An arginine lies at the middle of this site, on a helix crowded with other arginines. The target is a winged helix-turn-helix domain-containing protein from Pseudomonadota, and the binder is an 89-residue helical minibinder. All structures and changes in binding described here are computed, and none has been confirmed by measurement.

Target sequence: RARAEAGTEPQAAAPPAPRRAPDERRFAGFRLLPAERRLLDPAGAEVALTPMEFDLLLTLASNPGQVLTRDRLLRLTPGRPADPLDRSVDIRVTRLRRKLEPDPNNPTLIRTVRGQGYLFSPDG

Starting binder: QNKKRDEEEEEEELFREADEGLTEDEYEDFMEYFERTLLQQEDDIEEEIERALKRLGKPPTEYDYDYLEDEIYMEMYRKIYREFRRRRQ

Backbone model:
Amino acid sequence: RARAEAGTEPQAAAPPAPRRAPDERRFAGFRLLPAERRLLDPAGAEVALTPMEFDLLLTLASNPGQVLTRDRLLRLTPGRPADPLDRSVDIRVTRLRRKLEPDPNNPTLIRTVRGQGYLFSPDG
Amino acid sequence: QNKKRDEEEEEEELFREADEGLTEDEYEDFMEYFERTLLQQEDDIEEEIERALKRLGKPPTEYDYDYLEDEIYMEMYRKIYREFRRRRQ
């Protein structure tokens, strides 16, 4: 059964969503709340992100339409030594796409720009 | 002879650092293949995360999830990379 219009029941006991946060980002029906470090899906339910997944998303969503290089995205992990074989950014983009994209095989929110890095396209 | 070999070694080290000798185009092709392959193996990944959490022997922190998932995905990355290289040969 497709759950396209599933839960009329709220995801239990979620804190009340703020009406409108000053630094809120909206994309594809999601609401990103930087001060609360929360991401809400279009139904208002919280999407669980690890701290580094959240930081990656916040950086992408704060720079919509800009190609962000892998080096710039690596700075999200302070104190991590520069490692030319460090693929953690690409891995975390993969993890994040699985949580945000309707079809991770055909991403529309977090796009790869071959040879350069990643691009956040909120128009979804 | 030695100069040409030194230049080739420097190029190979750069490609090895980018992913064991892949060009940038090959790396991007590999990443598309990798992501597609991971979607077919989601249940296996979830089982590996669960096993890693049990081996931890303590309640996990949020950062433990980041590190465990990074390690599991990197292991899958290396496994899938070896299969990708084998087919290319």
């Amino acid at each position: 059964r497709a759950r396209a219009e599933a839960g009329t029941e709220p995801q239990a006991a979620a804190p009340p969503a703020p009406r409108r946060a000053p630094d809120e980002r909206r994309f594809a029906g999601f609401r990103l709340l930087p001060a609360e470090r929360r991401l809400l899906d279009p139904a208002g339910a919280e999407v669980a992100l690890t701290p580094m997944e959240f930081d990656l998303l916040l950086t992408l969503a704060s720079n919509p339409g800009q190609v962000l290089t892998r080096d710039r995205l690596l700075r999200l992990t302070p104190g991590r030594p520069a490692d030319p074989l460090d693929r953690s950014v690409d891995i975390r983009v993969t993890r994040l796409r699985r949580k945000l994209e309707p079809d991770p095989n055909n991403p529309t929110l977090i796009r790869t720009v071959r040879g350069q890095g990643y691009l956040f396209s909120p128009d979804g | 002879q030695n100069k040409k070999r030194d230049e080739e070694e420097e190029e190979e080290e750069l490609f090895r650092e980018a992913d064991e000798g892949l060009t940038e185009d090959e790396y991007e092709d590999f990443m598309e293949y990798f992501e597609r392959t991971l979607l077919q193996q989601e249940d296996d990944i979830e089982e590996e995360i669960e096993r890693a959490l049990k081996r931890l022997g303590k309640p996990p922190t949020e950062y433990d999830y980041d590190y465990l998932e990074d390690e599991i995905y990197m292991e899958m990355y290396r496994k899938i990379y070896r299969e990708f290289r084998r087919r290319r040969q």

The central arginine is the target's Arg95, initially met by Asp66, Glu69 and Asp70 on the binder's third helix. The binder's second helix runs past target Asp90, Thr94, Arg98 and Arg114. Each mutant is compared with the parent sequence, meaning the best design up to that point, and every replacement is in the binder.

With Glu42→Leu/Glu62→Asp/Glu69→Arg installed, the binder is predicted to be inferior, and no reliable pose emerges. In the parent, Glu42 forms a salt bridge with target Arg98, Glu69 forms one with Arg95, and Glu62 rests on Pro51. Removing one acid and reversing another's charge probably suits this basic surface poorly.

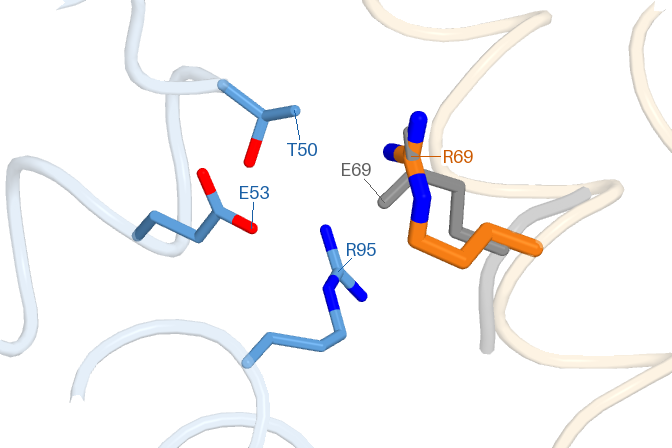
Glu69→Arg is overlaid on the parent's pose near target Thr50, Glu53 and Arg95, with the old side chain gray, the new one orange and target residues blue. Each close-up shows one of several predicted models, with close polar atoms joined by dashes; the description keeps to bonds found in a majority of the models.

Glu12→Arg/Glu62→Asn/Asp70→Glu appears in the model to enhance binding, and becomes the parent sequence. Glu70 keeps the salt bridges to target Arg92 and Arg95 and also reaches Arg80. Asn62 stays on Pro51, position 12 has no lasting contact, and binder Tyr67 leaves target Met52. The longer acid is a plausible contributor, though it is not tested alone.

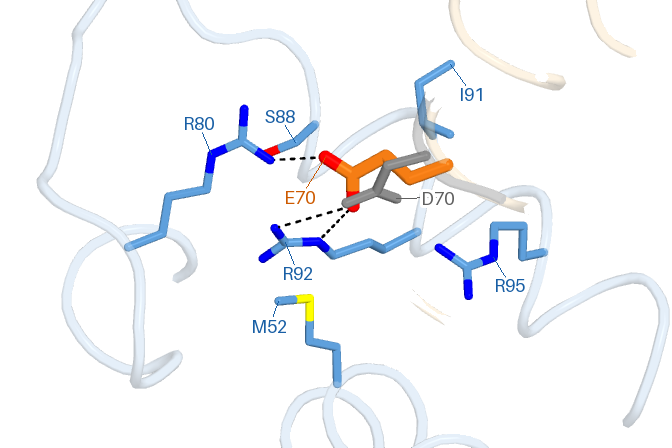
Asp70→Glu is shown among target Arg80, Arg92 and Arg95.

For Leu39→Ile/Asp66→Gln/Tyr73→Trp, predicted target engagement is sharply reduced, with no dependable pose. The parent's Asp66 hydrogen-bonds to target Thr50 and the Met52 backbone while pairing with Arg95. Tyr73 lies against Ile91, Thr94, Arg95 and Arg98, and Leu39 touches Asn105. Lost charge at 66 or extra bulk at 73 could each disrupt this close fit.

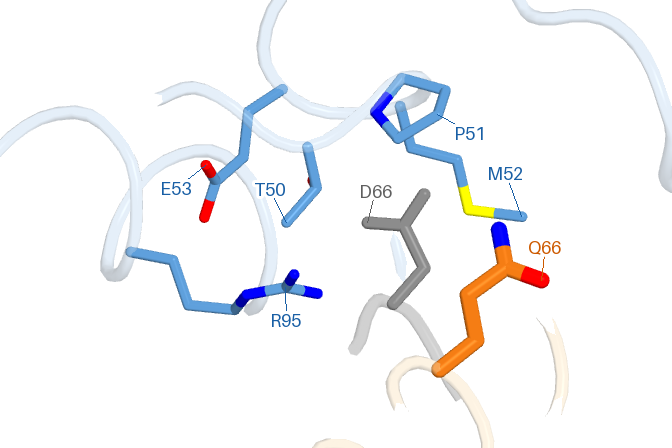
Asp66→Gln is overlaid on the parent's pose beside target Thr50, Met52 and Arg95.

With Glu32→Arg/Tyr77→Phe, the binder is expected to be far inferior, and the model cannot place it with confidence. The first replacement puts a positive charge where an acid paired with target Arg114. The second removes the hydroxyl from a ring lying on Arg87 and Ile91. Their effects cannot be separated here.

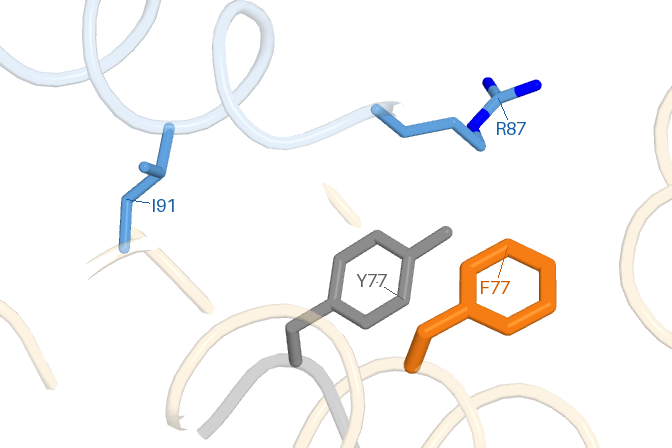
Tyr77→Phe is shown with target Arg87 and Ile91.

Modeled alone, Leu39→Gly appears to leave binding unaffected, so the parent stays. The leucine's contact with target Asn105 goes, glycine only grazes Arg98, and binder Tyr77 loses its contact with Arg87. This side chain seems to contribute little.

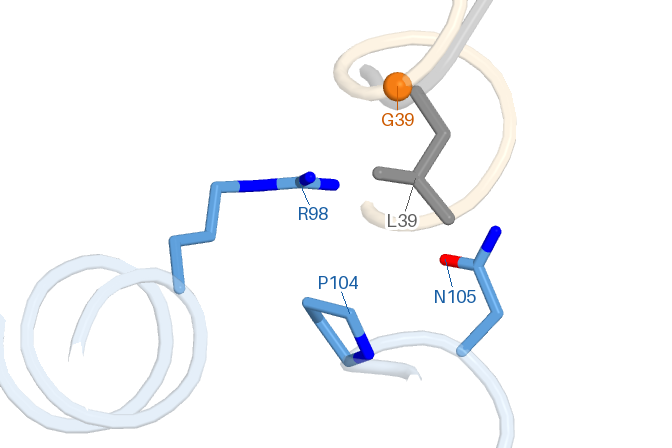
Leu39→Gly is shown near target Arg98, Pro104 and Asn105.

The computed effect of Glu35→Tyr/Glu69→Asp/Met74→Arg is reduced engagement. Tyr35 gives up a salt bridge to target Arg97 but lies along Thr94, Arg97 and Pro104, hydrogen-bonding to the proline's backbone. The shorter Asp69 loses Arg95 while remaining near the like-charged Glu53. Arg74 trades packing on Ile91 for a salt bridge to Asp86, uncomfortably near Arg80. Binder Glu46 gains Arg98, but Asp25 and Glu32 lose Arg114, and the new contacts apparently do not compensate.

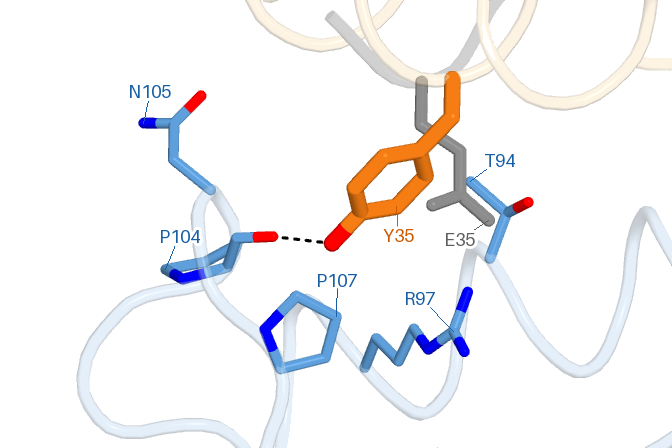
Glu35→Tyr is shown against target Thr94, Arg97 and Pro104.

With Tyr65→Ile, the binder is predicted to be superior, and this mutant becomes the parent. Tyrosine only brushes target Thr50 and Arg95, and isoleucine only Thr50. Binder Glu70 also loses Arg80, so that pairing seems optional. The contacts do not explain the gain.

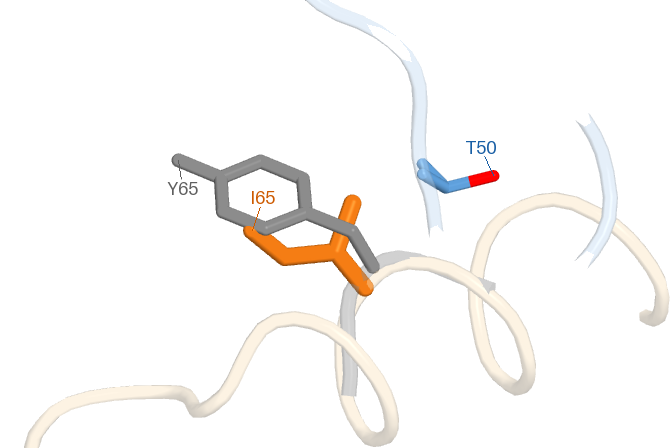
Tyr65→Ile is shown beside target Thr50.

Glu11→Gln/Leu38→Val/Leu39→Gly is modeled as enhancing binding and is carried forward. Val38 settles against target Arg98, which the leucine hardly reached, while Gly39 remains marginal and position 11 stays clear of the target. Since Gly39 was neutral alone, the valine or the combination may be responsible.

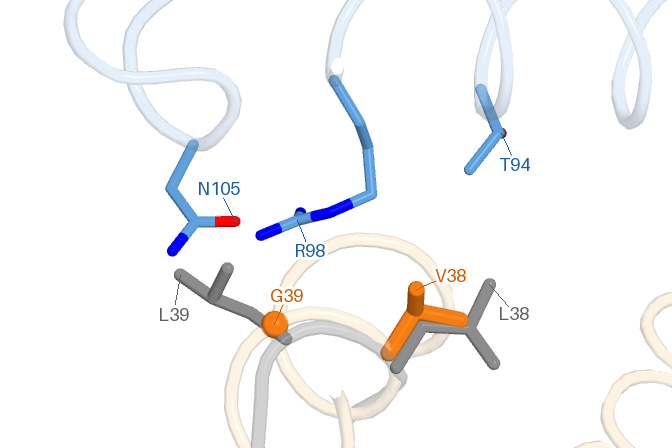
Leu38→Val/Leu39→Gly is shown near target Thr94, Arg98 and Asn105.

For Asp66→Val, predicted engagement falls steeply. Valine packs against target Ala48 and Thr50 but cannot reproduce the hydrogen bonds to Thr50 and the Met52 backbone, or the salt bridge to Arg95. Binder contacts with Pro51, Arg98 and Arg114 lapse too. This single replacement suggests that the aspartate anchors the wider interface.

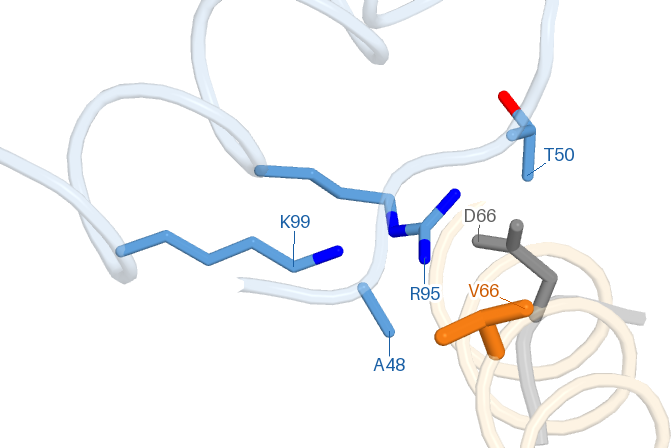
Asp66→Val is shown near target Ala48, Thr50 and Arg95, with the parent overlaid on the new pose.

With Phe15→Tyr, the binder is expected to be equivalent, and the parent is kept. The first-helix ring no longer rests on target Arg87, and binder Asp19 loses its salt bridge to the same residue. These peripheral contacts appear expendable.

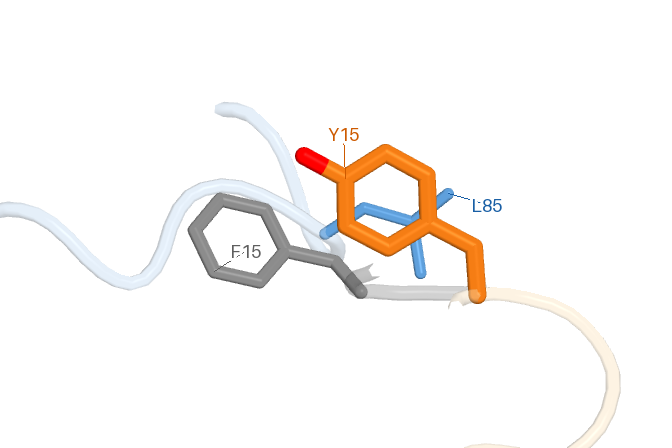
Phe15→Tyr is shown near target Leu85, with the parent overlaid on the new pose.

Glu32→Trp/Glu35→Val/Glu70→Tyr appears in the model to impair binding severely, leaving no credible pose. The replaced acids pair with target Arg114, Arg97, and Arg92 and Arg95, respectively. Uncharged side chains cannot form those salt bridges, and the large rings may also crowd the interface.

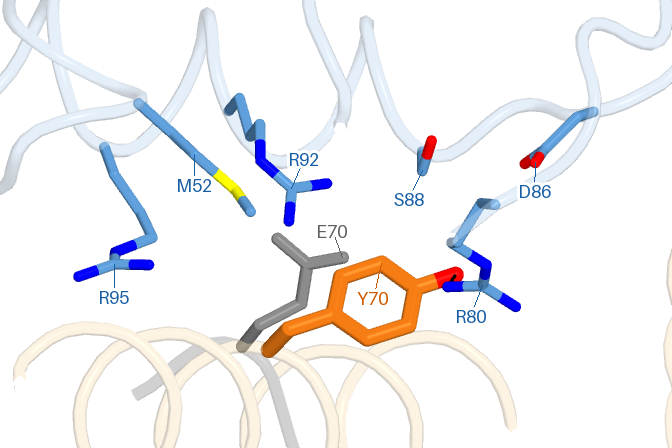
Glu70→Tyr is shown among target Arg80, Arg92 and Arg95.

Computed engagement for Glu28→Gln/Met31→Leu is comparable to that of the parent, which stays. Gln28 still lies on target Arg114, though without the hydrogen bond to the Gly115 backbone, and Leu31 takes over the packing on Asp90. Side chains of similar size seem sufficient here.

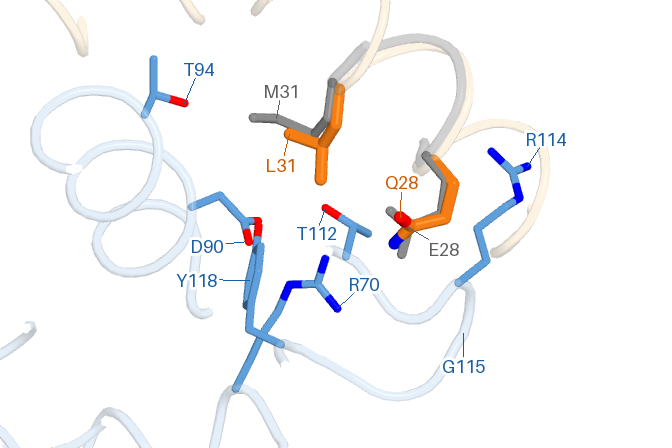
Glu28→Gln/Met31→Leu is shown with target Asp90, Arg114 and Gly115.

With Arg12→Gln/Ile65→Lys, the prediction is an equivalent binder, and neither replacement is kept. Position 12 remains away from the target, and Lys65 skims target Thr50 as isoleucine did. Position 65 therefore does not seem to need a hydrophobic side chain.

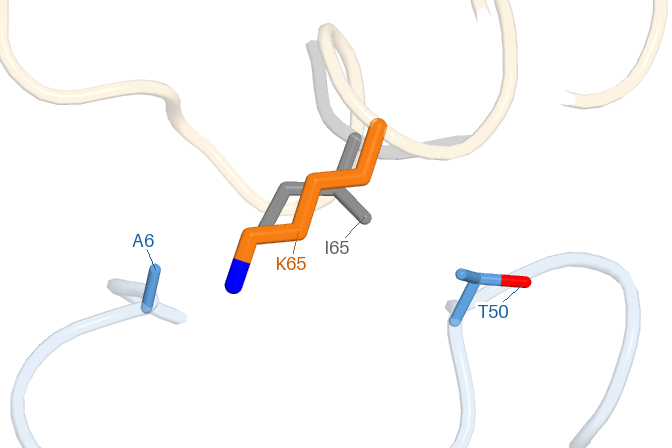
Ile65→Lys is shown with target Ala6 and Thr50.

Asp19→Thr/Glu70→Lys is modeled as greatly impairing binding. Thr19 loses target Leu85 and Arg87, while Lys70 abandons Arg92 and Arg95 and only grazes Asp86 and Ser88. The pose shifts, taking binder Tyr63 off Pro51 and breaking Asp66's bond to the Met52 backbone. Because Asp19's salt bridge was lost earlier at no apparent cost, the charge reversal is the likelier cause.

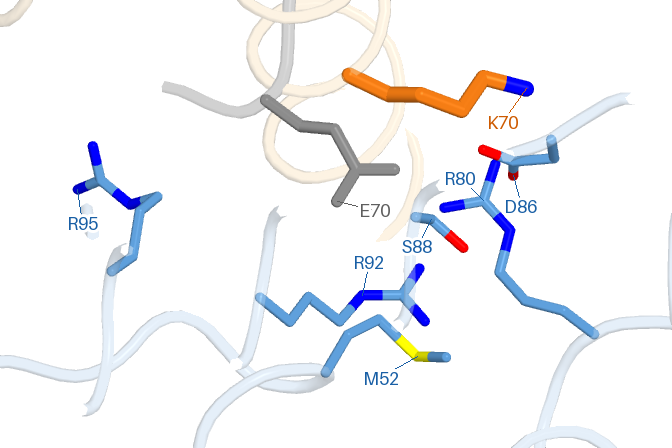
Glu70→Lys is shown with target Asp86, Ser88, Arg92 and Arg95.

For Tyr27→Leu/Glu42→Arg/Glu50→Phe, predicted engagement is much reduced. Leu27 loses the ring's packing on target Arg87 and Asp90 and its hydrogen bond to Asp90. Arg42 sets a positive charge near Arg98 in place of a salt bridge. Binder position 50 hardly meets the target, so the other replacements are the stronger suspects.

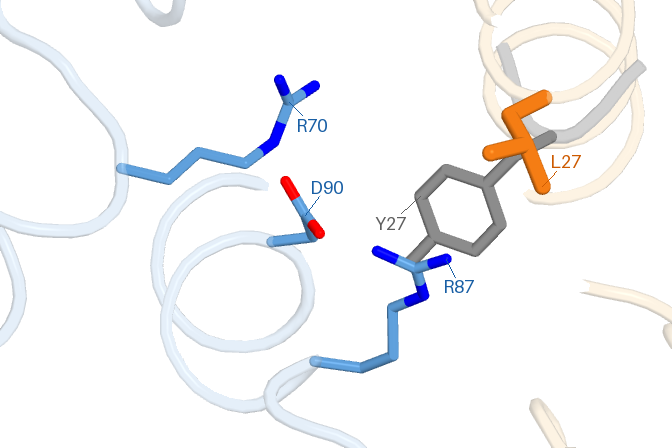
Tyr27→Leu is shown near target Arg70, Arg87 and Asp90.

With Glu32→Lys, the binder is expected to be equivalent, and the parent is retained. The salt bridge to target Arg114 disappears, as does binder Glu28's bond to Gly115. Lysine makes no lasting contact and may simply turn toward solvent. Charge reversal alone is thus a poor explanation for the earlier Glu32→Arg/Tyr77→Phe result, which casts suspicion on Phe77.

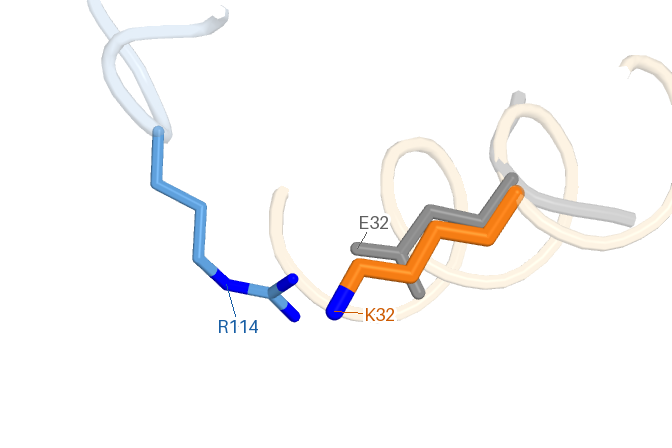
Glu32→Lys is shown with target Arg114.

Glu8→Ala/Glu50→Pro/Glu69→Pro appears in the model to weaken binding greatly, and the binder adopts a different pose. Pro69 loses target Arg95 and only brushes Arg80, Ala8 skims Leu85, and Pro50 has no lasting contact. Both prolines fall within helices, where they probably distort the backbone.

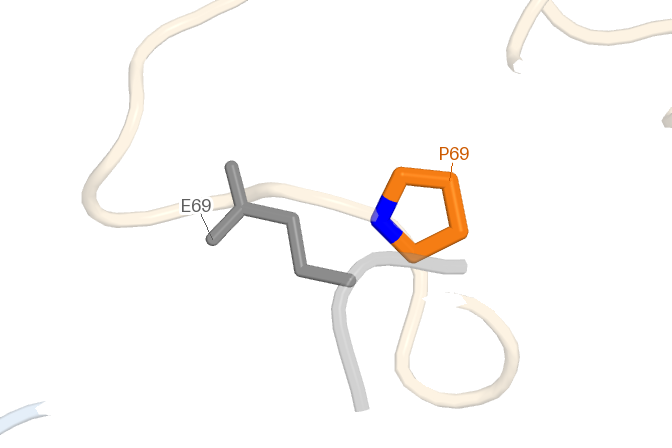
Glu69→Pro is shown with the parent overlaid on the new pose and no target residue close enough to draw.

The computed effect of Asp29→Glu/Glu35→Ala is improved engagement, and the mutant becomes the parent. Glu29 no longer pairs with target Arg114, and Ala35 gives up the hydrogen bond to Thr94 and the salt bridge to Arg97. Binder Val38 leaves Arg98, and Asp25 and Glu28 lose hydrogen bonds to the Arg114–Gly115 loop. These losses do not explain the gain, though both new residues favor helices and may steady the second helix.

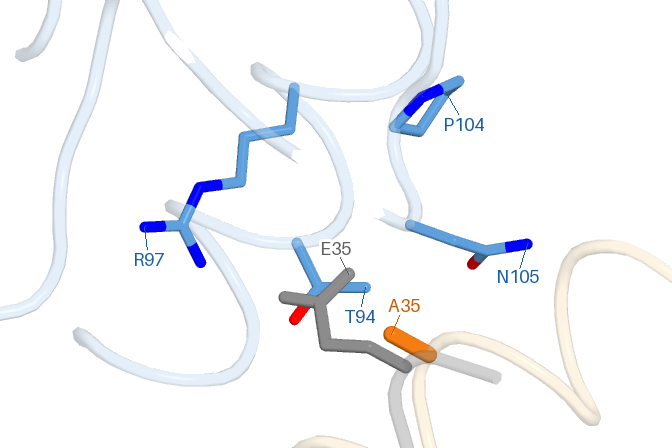
Glu35→Ala is shown near target Thr94, Arg97 and Asn105.

This last mutant is the best design overall, predicted to bind far better than the start through a confidently modeled interface. It carries Glu11→Gln/Glu12→Arg/Asp29→Glu/Glu35→Ala/Leu38→Val/Leu39→Gly/Glu62→Asn/Tyr65→Ile/Asp70→Glu.

Final binder: QNKKRDEEEEQRELFREADEGLTEDEYEEFMEYFARTVGQQEDDIEEEIERALKRLGKPPTNYDIDYLEEEIYMEMYRKIYREFRRRRQ

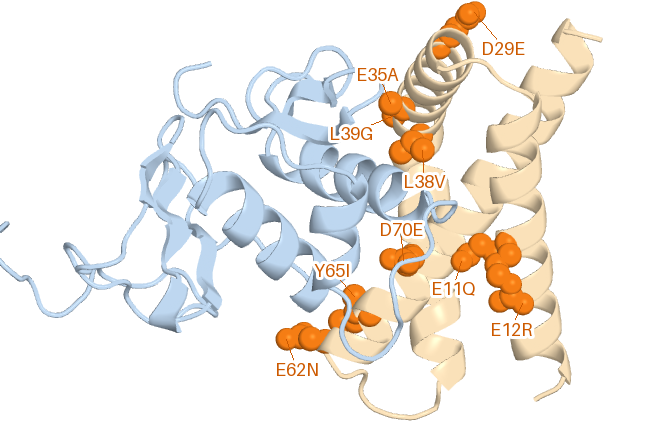
The final complex is shown with the target pale blue, the binder pale orange and the side chains that differ from the start as orange spheres.

The predictions favor a binder that presents acids to target Arg95 and its neighbors. The clearest case is aspartate at binder position 66, which also hydrogen-bonds to Thr50 and the Met52 backbone. Glutamates at 69 and 70 complete the pairing with Arg95 and Arg92, and Glu42 meets Arg98. Around them, the favored designs keep binder Tyr73, Met74 and Tyr77 on target Ile91, and Tyr27 on Arg87 and Asp90. Apart from Asp66, these preferences rest on combined replacements and are less certain.

The models are more permissive at binder positions 12, 15, 28, 31, 32 and 39, and accept alanine at 35 and isoleucine or lysine at 65, so not every target arginine needs its own acid. They argue against hydrophobic or positive side chains in place of the acids at 42, 66, 69 and 70, and against prolines within the helices.